Interviewer: The target is a peptidoglycan binding-like domain-containing protein from Roseobacteraceae.

Target sequence: MKSRGFLAAAAIGAASVSPAPSYAQSFHVTLAEVQALFQSRDLGARRMVQESLKHAGYYNGTIDGAWGPGTAAAFRALMASDRYQRHAPTWTFAPEVQVSETMFFLTSDAYM

Starting minibinder: SVPFNIAKLKVRIMFMEDTVSRYKKAIKRTQSKELKKVVKEKHEDYKVSSKAIIARHIRQIERMKKEEGQ

Modelled complex:
Amino acid sequence: MKSRGFLAAAAIGAASVSPAPSYAQSFHVTLAEVQALFQSRDLGARRMVQESLKHAGYYNGTIDGAWGPGTAAAFRALMASDRYQRHAPTWTFAPEVQVSETMFFLTSDAYM
Amino acid sequence: SVPFNIAKLKVRIMFMEDTVSRYKKAIKRTQSKELKKVVKEKHEDYKVSSKAIIARHIRQIERMKKEEGQ
Repeated sequence: MKSRGFLAAAAIGAASVSPAPSYAQSFHVTLAEVQALFQSRDLGARRMVQESLKHAGYYNGTIDGAWGPGTAAAFRALMASDRYQRHAPTWTFAPEVQVSETMFFLTSDAYM
Repeated sequence: SVPFNIAKLKVRIMFMEDTVSRYKKAIKRTQSKELKKVVKEKHEDYKVSSKAIIARHIRQIERMKKEEGQ
């Protein structure tokens, strides 16, 4: 877990003691933000993200680097997953960071 | 496959660097003096931790390239 940089997240921010109601209410990565980041990357990076979604069991389409309904559905499933939801509150301070952390989370060894 | 694993590590480095850049945007956007201080601290902590991880990934990539060339 790479959240060790948060003062309140000693072992891991996942077991956070921070003000949980404020965190839970303010965290919202949108699919549009995810799409924008995905589409801003080169072909190799986009294909690697799709491959990671496939390894995680969310994507069964072509690994072509194109954002389509299958990729969108895969990200919705990832972001709804229990594993993602347990980690996501550690990123609520900065919406801009939440999107890139979602991508890094997806490429973690836990999904490979 | 070695090419796949190298590509994966490169993408992880790229997203960590993107996160560092995105912390700068978050600091600039944040108006609350108290919250801005928190975001700045997290930015510094992330820069330190991600630098170490990136360095490790770069070494892993170089090892994989060397082994593949043998």

Designer: Nothing here is measured; every structure and every effect on binding is a model's prediction.

Interviewer: Binder Met16, in the first helix, rests on target Phe104. Does Met16 to Phe weaken or strengthen the association?

Designer: It is predicted to weaken it, so Met stays. The ring also meets Phe104, while the binder shifts and gains polar contacts with target Ser100 and Asp109. Those contacts don't explain the loss.

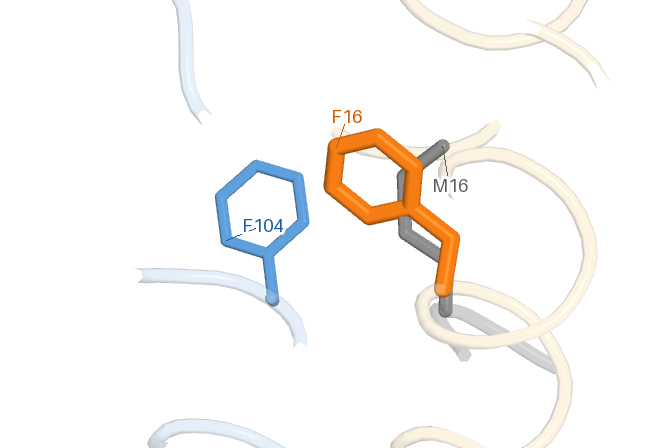
Binder Met16 to Phe beside target Phe104, with the old side chain gray, the new one orange and target residues blue. Throughout, dashed lines are the polar contacts of just the one model drawn; the description keeps to bonds found in a majority of the models.

Interviewer: Binder Thr19 hydrogen-bonds to target Ser100 and touches Glu101. Is the effect of Thr19 to Phe on affinity positive, negative or null?

Designer: Strongly negative, as modelled. Phe lies against target Val97 and Glu101, bonding to Ser100 through its backbone, and the binder moves. A rigid ring may fit poorly here.

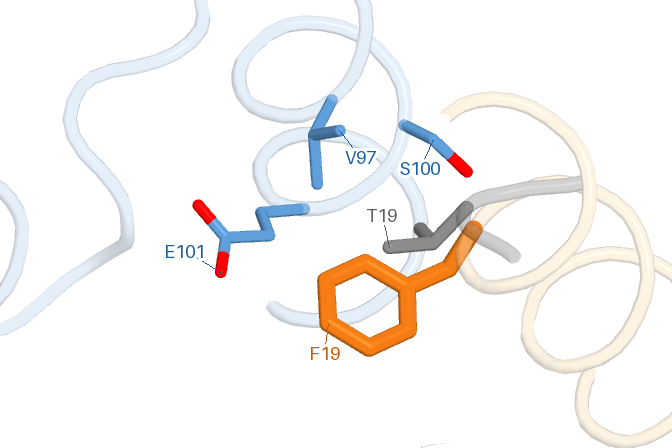
Binder Thr19 to Phe, with target Val97, Ser100 and Glu101.

Interviewer: Binder Asp45, in the second helix, has no consistent target contact. Asp45 to Asn: gain, loss or wash?

Designer: A predicted wash. Asn finds no steady partner either, so the charge seems to matter little in this baseline.

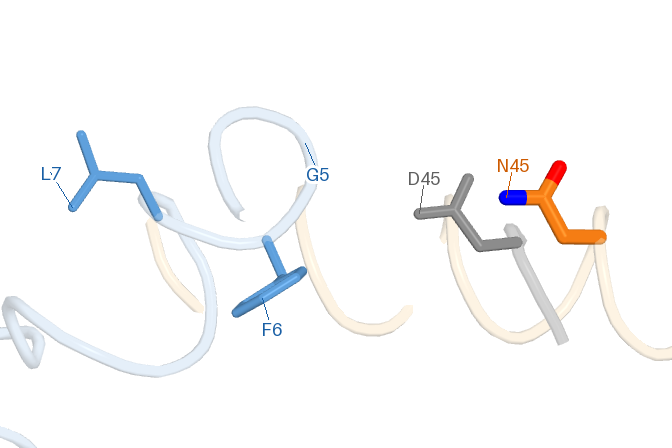
Binder Asp45 to Asn, with target Gly5, Phe6 and Leu7.

Interviewer: In the binder's first helix, Val11 sits against target Ala45 and Met48. Does Val11 to Leu impair binding?

Designer: No, predicted binding is left intact. Leu keeps both contacts and also reaches target Val49 and Thr107, while binder Lys8 loses touch with Met48. The gains and losses may cancel, and Val stays.

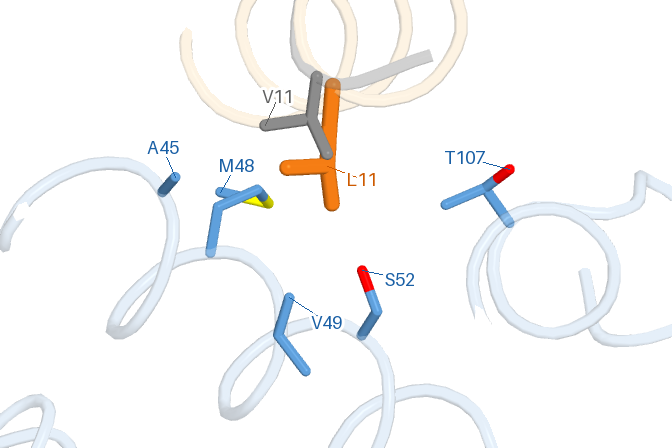
Binder Val11 to Leu, with target Ala45, Met48, Val49, Ser52 and Thr107.

Interviewer: Back at binder Thr19, beside target Ser100 and Glu101, is there any binding benefit from Thr19 to His?

Designer: None; it's a large predicted liability. His touches target Val97, Ser100 and Glu101, and its hydrogen bond goes to Glu101 instead of Ser100. As with Phe, a ring seems unwelcome, even a polar one.

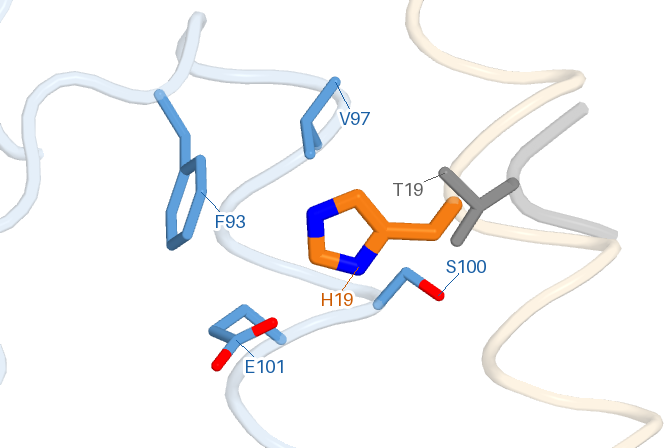
Binder Thr19 to His, with target Phe93, Val97, Ser100 and Glu101.

Interviewer: At that same contact with target Ser100 and Glu101, say whether Thr19 to Met raises binding.

Designer: It doesn't; computed binding is flat, and Thr stays. Met gives up the hydrogen bond but spreads over target Val97, Ser100, Glu101 and Phe104. The hydroxyl thus looks replaceable, and a flexible chain may adapt where rings cannot.

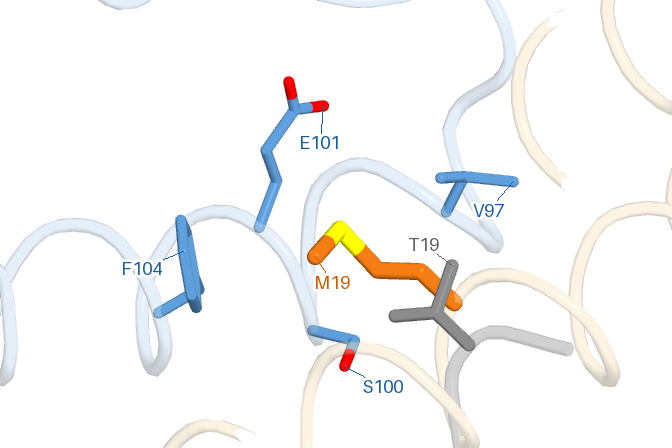
Binder Thr19 to Met, with target Val97, Ser100, Glu101 and Phe104.

Interviewer: Binder Arg12 lies across target Phe104, Thr107 and Ser108, hydrogen-bonding to the Thr107 backbone. Does Arg12 to Ile weaken or strengthen the association?

Designer: It strengthens it in the model, and this mutant becomes the baseline. Ile touches the same residues without the hydrogen bond. The binder resettles, bringing its Val11 and Phe15 against target Thr107. A compact hydrophobic side chain probably suits this patch better than a long, charged one.

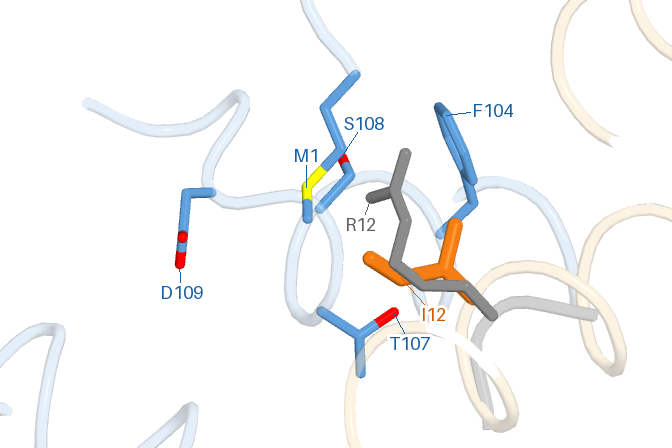
Binder Arg12 to Ile, with target Met1, Phe104, Thr107, Ser108 and Asp109.

Interviewer: Binder Ser50, in the second helix, has no regular partner on the target. Is Ser50 to Ala positive, negative or null for affinity?

Designer: Null, by prediction. Ala makes no lasting contact either, which may be why the hydroxyl isn't missed.

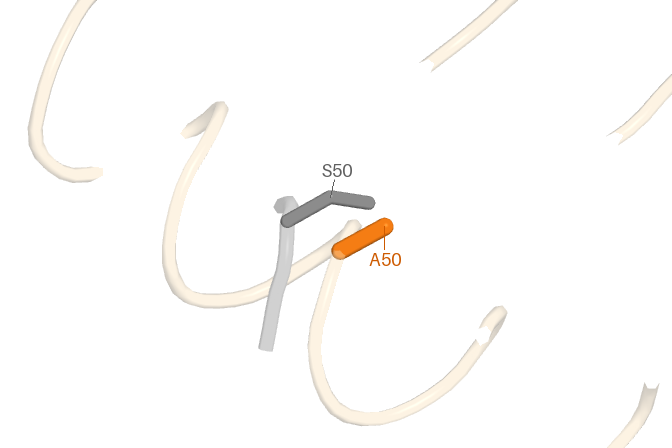
Binder Ser50 to Ala, with no target residue near enough to draw.

Interviewer: Binder Lys8, in the first helix, touches target Met48 and forms a salt bridge with Asp109. Quick check on Lys8 to Asn: gain, loss or wash?

Designer: A large predicted loss. Asn still touches Met48, but the salt bridge disappears, the pose changes and binder Phe4 comes off Met48. Lysine's reach and positive charge likely anchor this end of the helix.

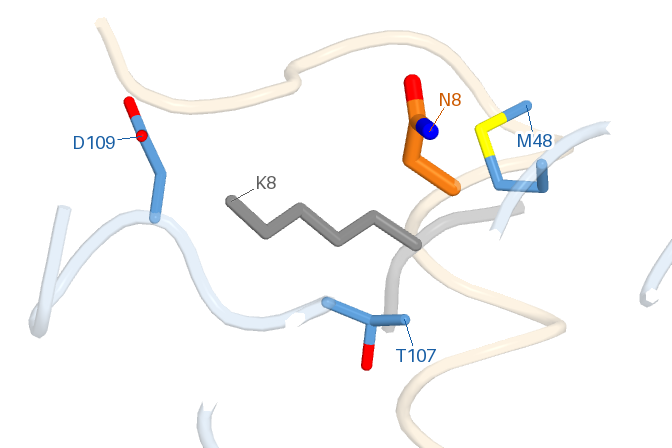
Binder Lys8 to Asn, with target Met48, Thr107 and Asp109.

Interviewer: Binder Arg56, in the second helix, makes no stable target contact. Does Arg56 to Glu impair binding?

Designer: No, binding is expected to hold. Glu also lacks a steady partner, though binder Asp18 now touches target Ser100. The reversed charge probably sits too far out to matter.

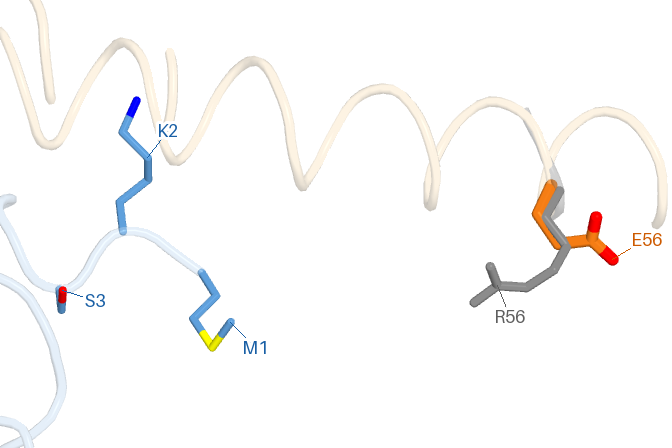
Binder Arg56 to Glu, with target Met1, Lys2 and Ser3.

Interviewer: With Ile12 in the binder, its Met16 still rests on target Phe104. Any binding benefit from Met16 to Phe here?

Designer: Yes, a predicted benefit, and Phe16 joins Ile12 in the baseline. The ring meets Phe104 and the binder shifts. Its Phe15 gains contact with Phe104, and its Thr19 hydrogen-bonds to the backbone of target Ser100 and Glu101. The same mutation was unfavorable alongside Arg12, so its effect appears to depend on that neighbor one helical turn away.

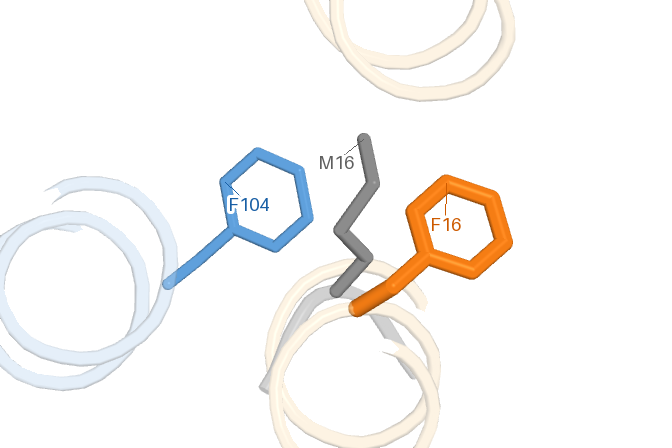
Binder Met16 to Phe, beside target Phe104.

Interviewer: Binder Val38, in the second helix, leans on target Trp91. Say whether Val38 to Glu raises binding.

Designer: It doesn't; modelled binding is flat. Glu only grazes Trp91, while binder Asp18 and Thr19 gain hydrogen bonds to target Ser100. Either the valine contact is minor or those bonds compensate.

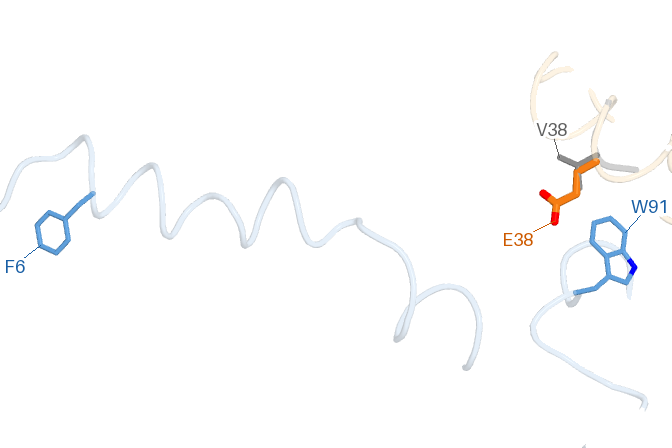
Binder Val38 to Glu, with target Phe6 and Trp91.

Interviewer: Binder Phe16 lies against target Phe104. Does Phe16 to Ser weaken or strengthen the association?

Designer: Neither, in the prediction, so Phe stays. Ser still touches Phe104. Some first-helix contacts with target Glu101 and Thr107 go, while binder Lys42 gains a hydrogen bond to the backbone of target Thr90. An aromatic ring apparently isn't required here.

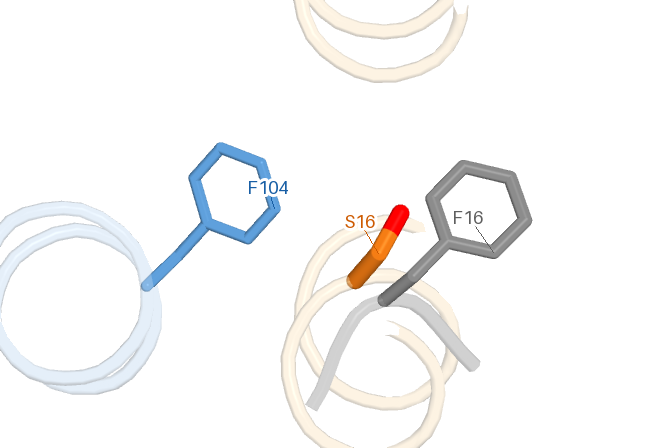
Binder Phe16 to Ser, beside target Phe104.

Interviewer: At that same contact with target Phe104, is the effect of Phe16 to Leu positive, negative or null?

Designer: Sharply negative for predicted affinity. Leu touches Phe104 too, but the binder moves, and its Thr19 loses both its packing against target Glu101 and its bonds to the Ser100 and Glu101 backbone. Since little Ser is tolerated, leucine's branched shape may be what displaces the helix.

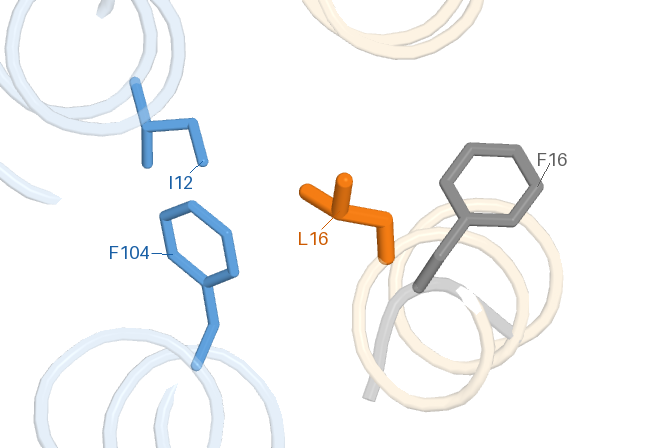
Binder Phe16 to Leu, with target Ile12 and Phe104 and the old binder overlaid on the new pose.

Interviewer: Binder Leu35, in the second helix, touches target Phe93. Leu35 to His: gain, loss or wash?

Designer: A wash, as computed. His keeps the Phe93 contact, suggesting that this spot accepts a polar ring as readily as an aliphatic chain.

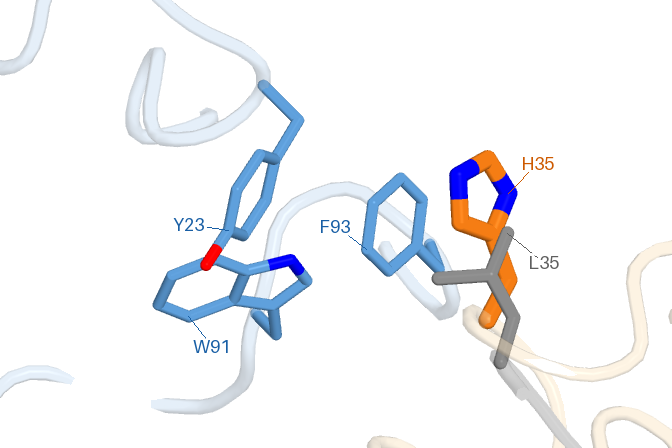
Binder Leu35 to His, with target Tyr23, Trp91 and Phe93.

Interviewer: Binder Ile12 sits against target Phe104, Thr107 and Ser108. Does Ile12 to Val impair binding?

Designer: No, predicted binding is about the same, and Ile stays. Val reaches the same residues, so a smaller branched hydrophobic side chain seems sufficient.

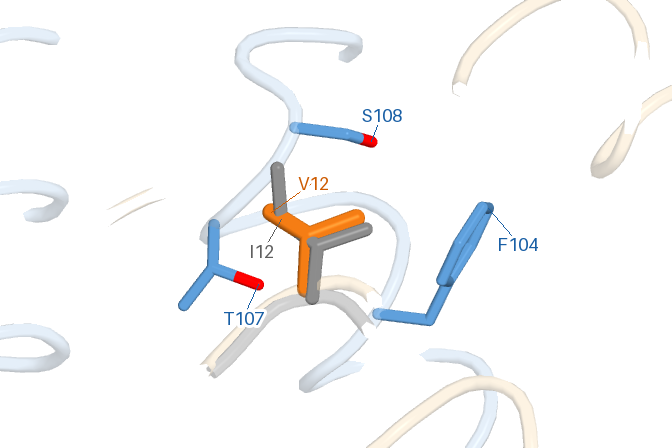
Binder Ile12 to Val, with target Phe104, Thr107 and Ser108.

Interviewer: Which design ranks best overall?

Designer: The one carrying Arg12 to Ile and Met16 to Phe. It is predicted to bind far better than the start, with a confidently modelled interface.

Its sequence: SVPFNIAKLKVIIMFFEDTVSRYKKAIKRTQSKELKKVVKEKHEDYKVSSKAIIARHIRQIERMKKEEGQ

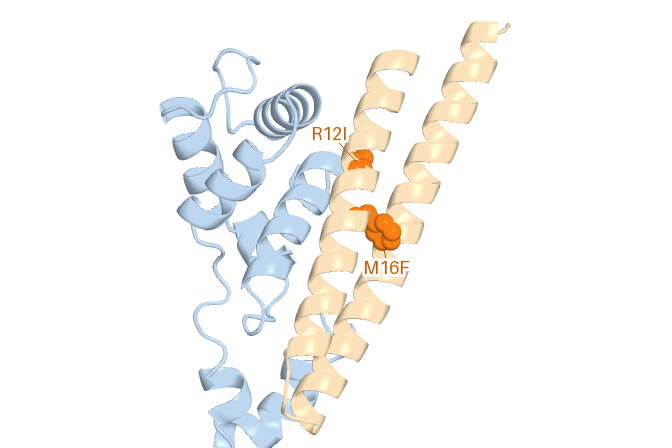
The whole final complex, with the target pale blue, the binder pale orange and side chains that differ from the start as orange spheres.

Interviewer: What does this target want from a binder?

Designer: The predictions favor a hydrophobic face on the first helix, flanked by polar anchors. Binder Phe4, Val11, Met14 and Phe15 cover the target around Arg41, Ala45 and Met48, while binder Ile12, Phe15 and Phe16 gather on target Phe104. At one end, binder Lys8 pairs with target Asp109; toward the other, binder Thr19 bonds to target Ser100 and Glu101, and binder Arg22 and Arg29 engage target Glu96. The second helix adds contacts with target Trp91, Phe93 and Phe104, and tolerates each mutation tried there.

For side chains, they favor a long, positive one at binder position 8, compact Ile or Val at 12, and Thr at 19, where flexible Met also serves in the starting design. With Ile12 present, Phe or Ser suits position 16. They argue against losing the Lys8 salt bridge, placing a ring at 19, using Leu at 16, or pairing Phe16 with Arg12.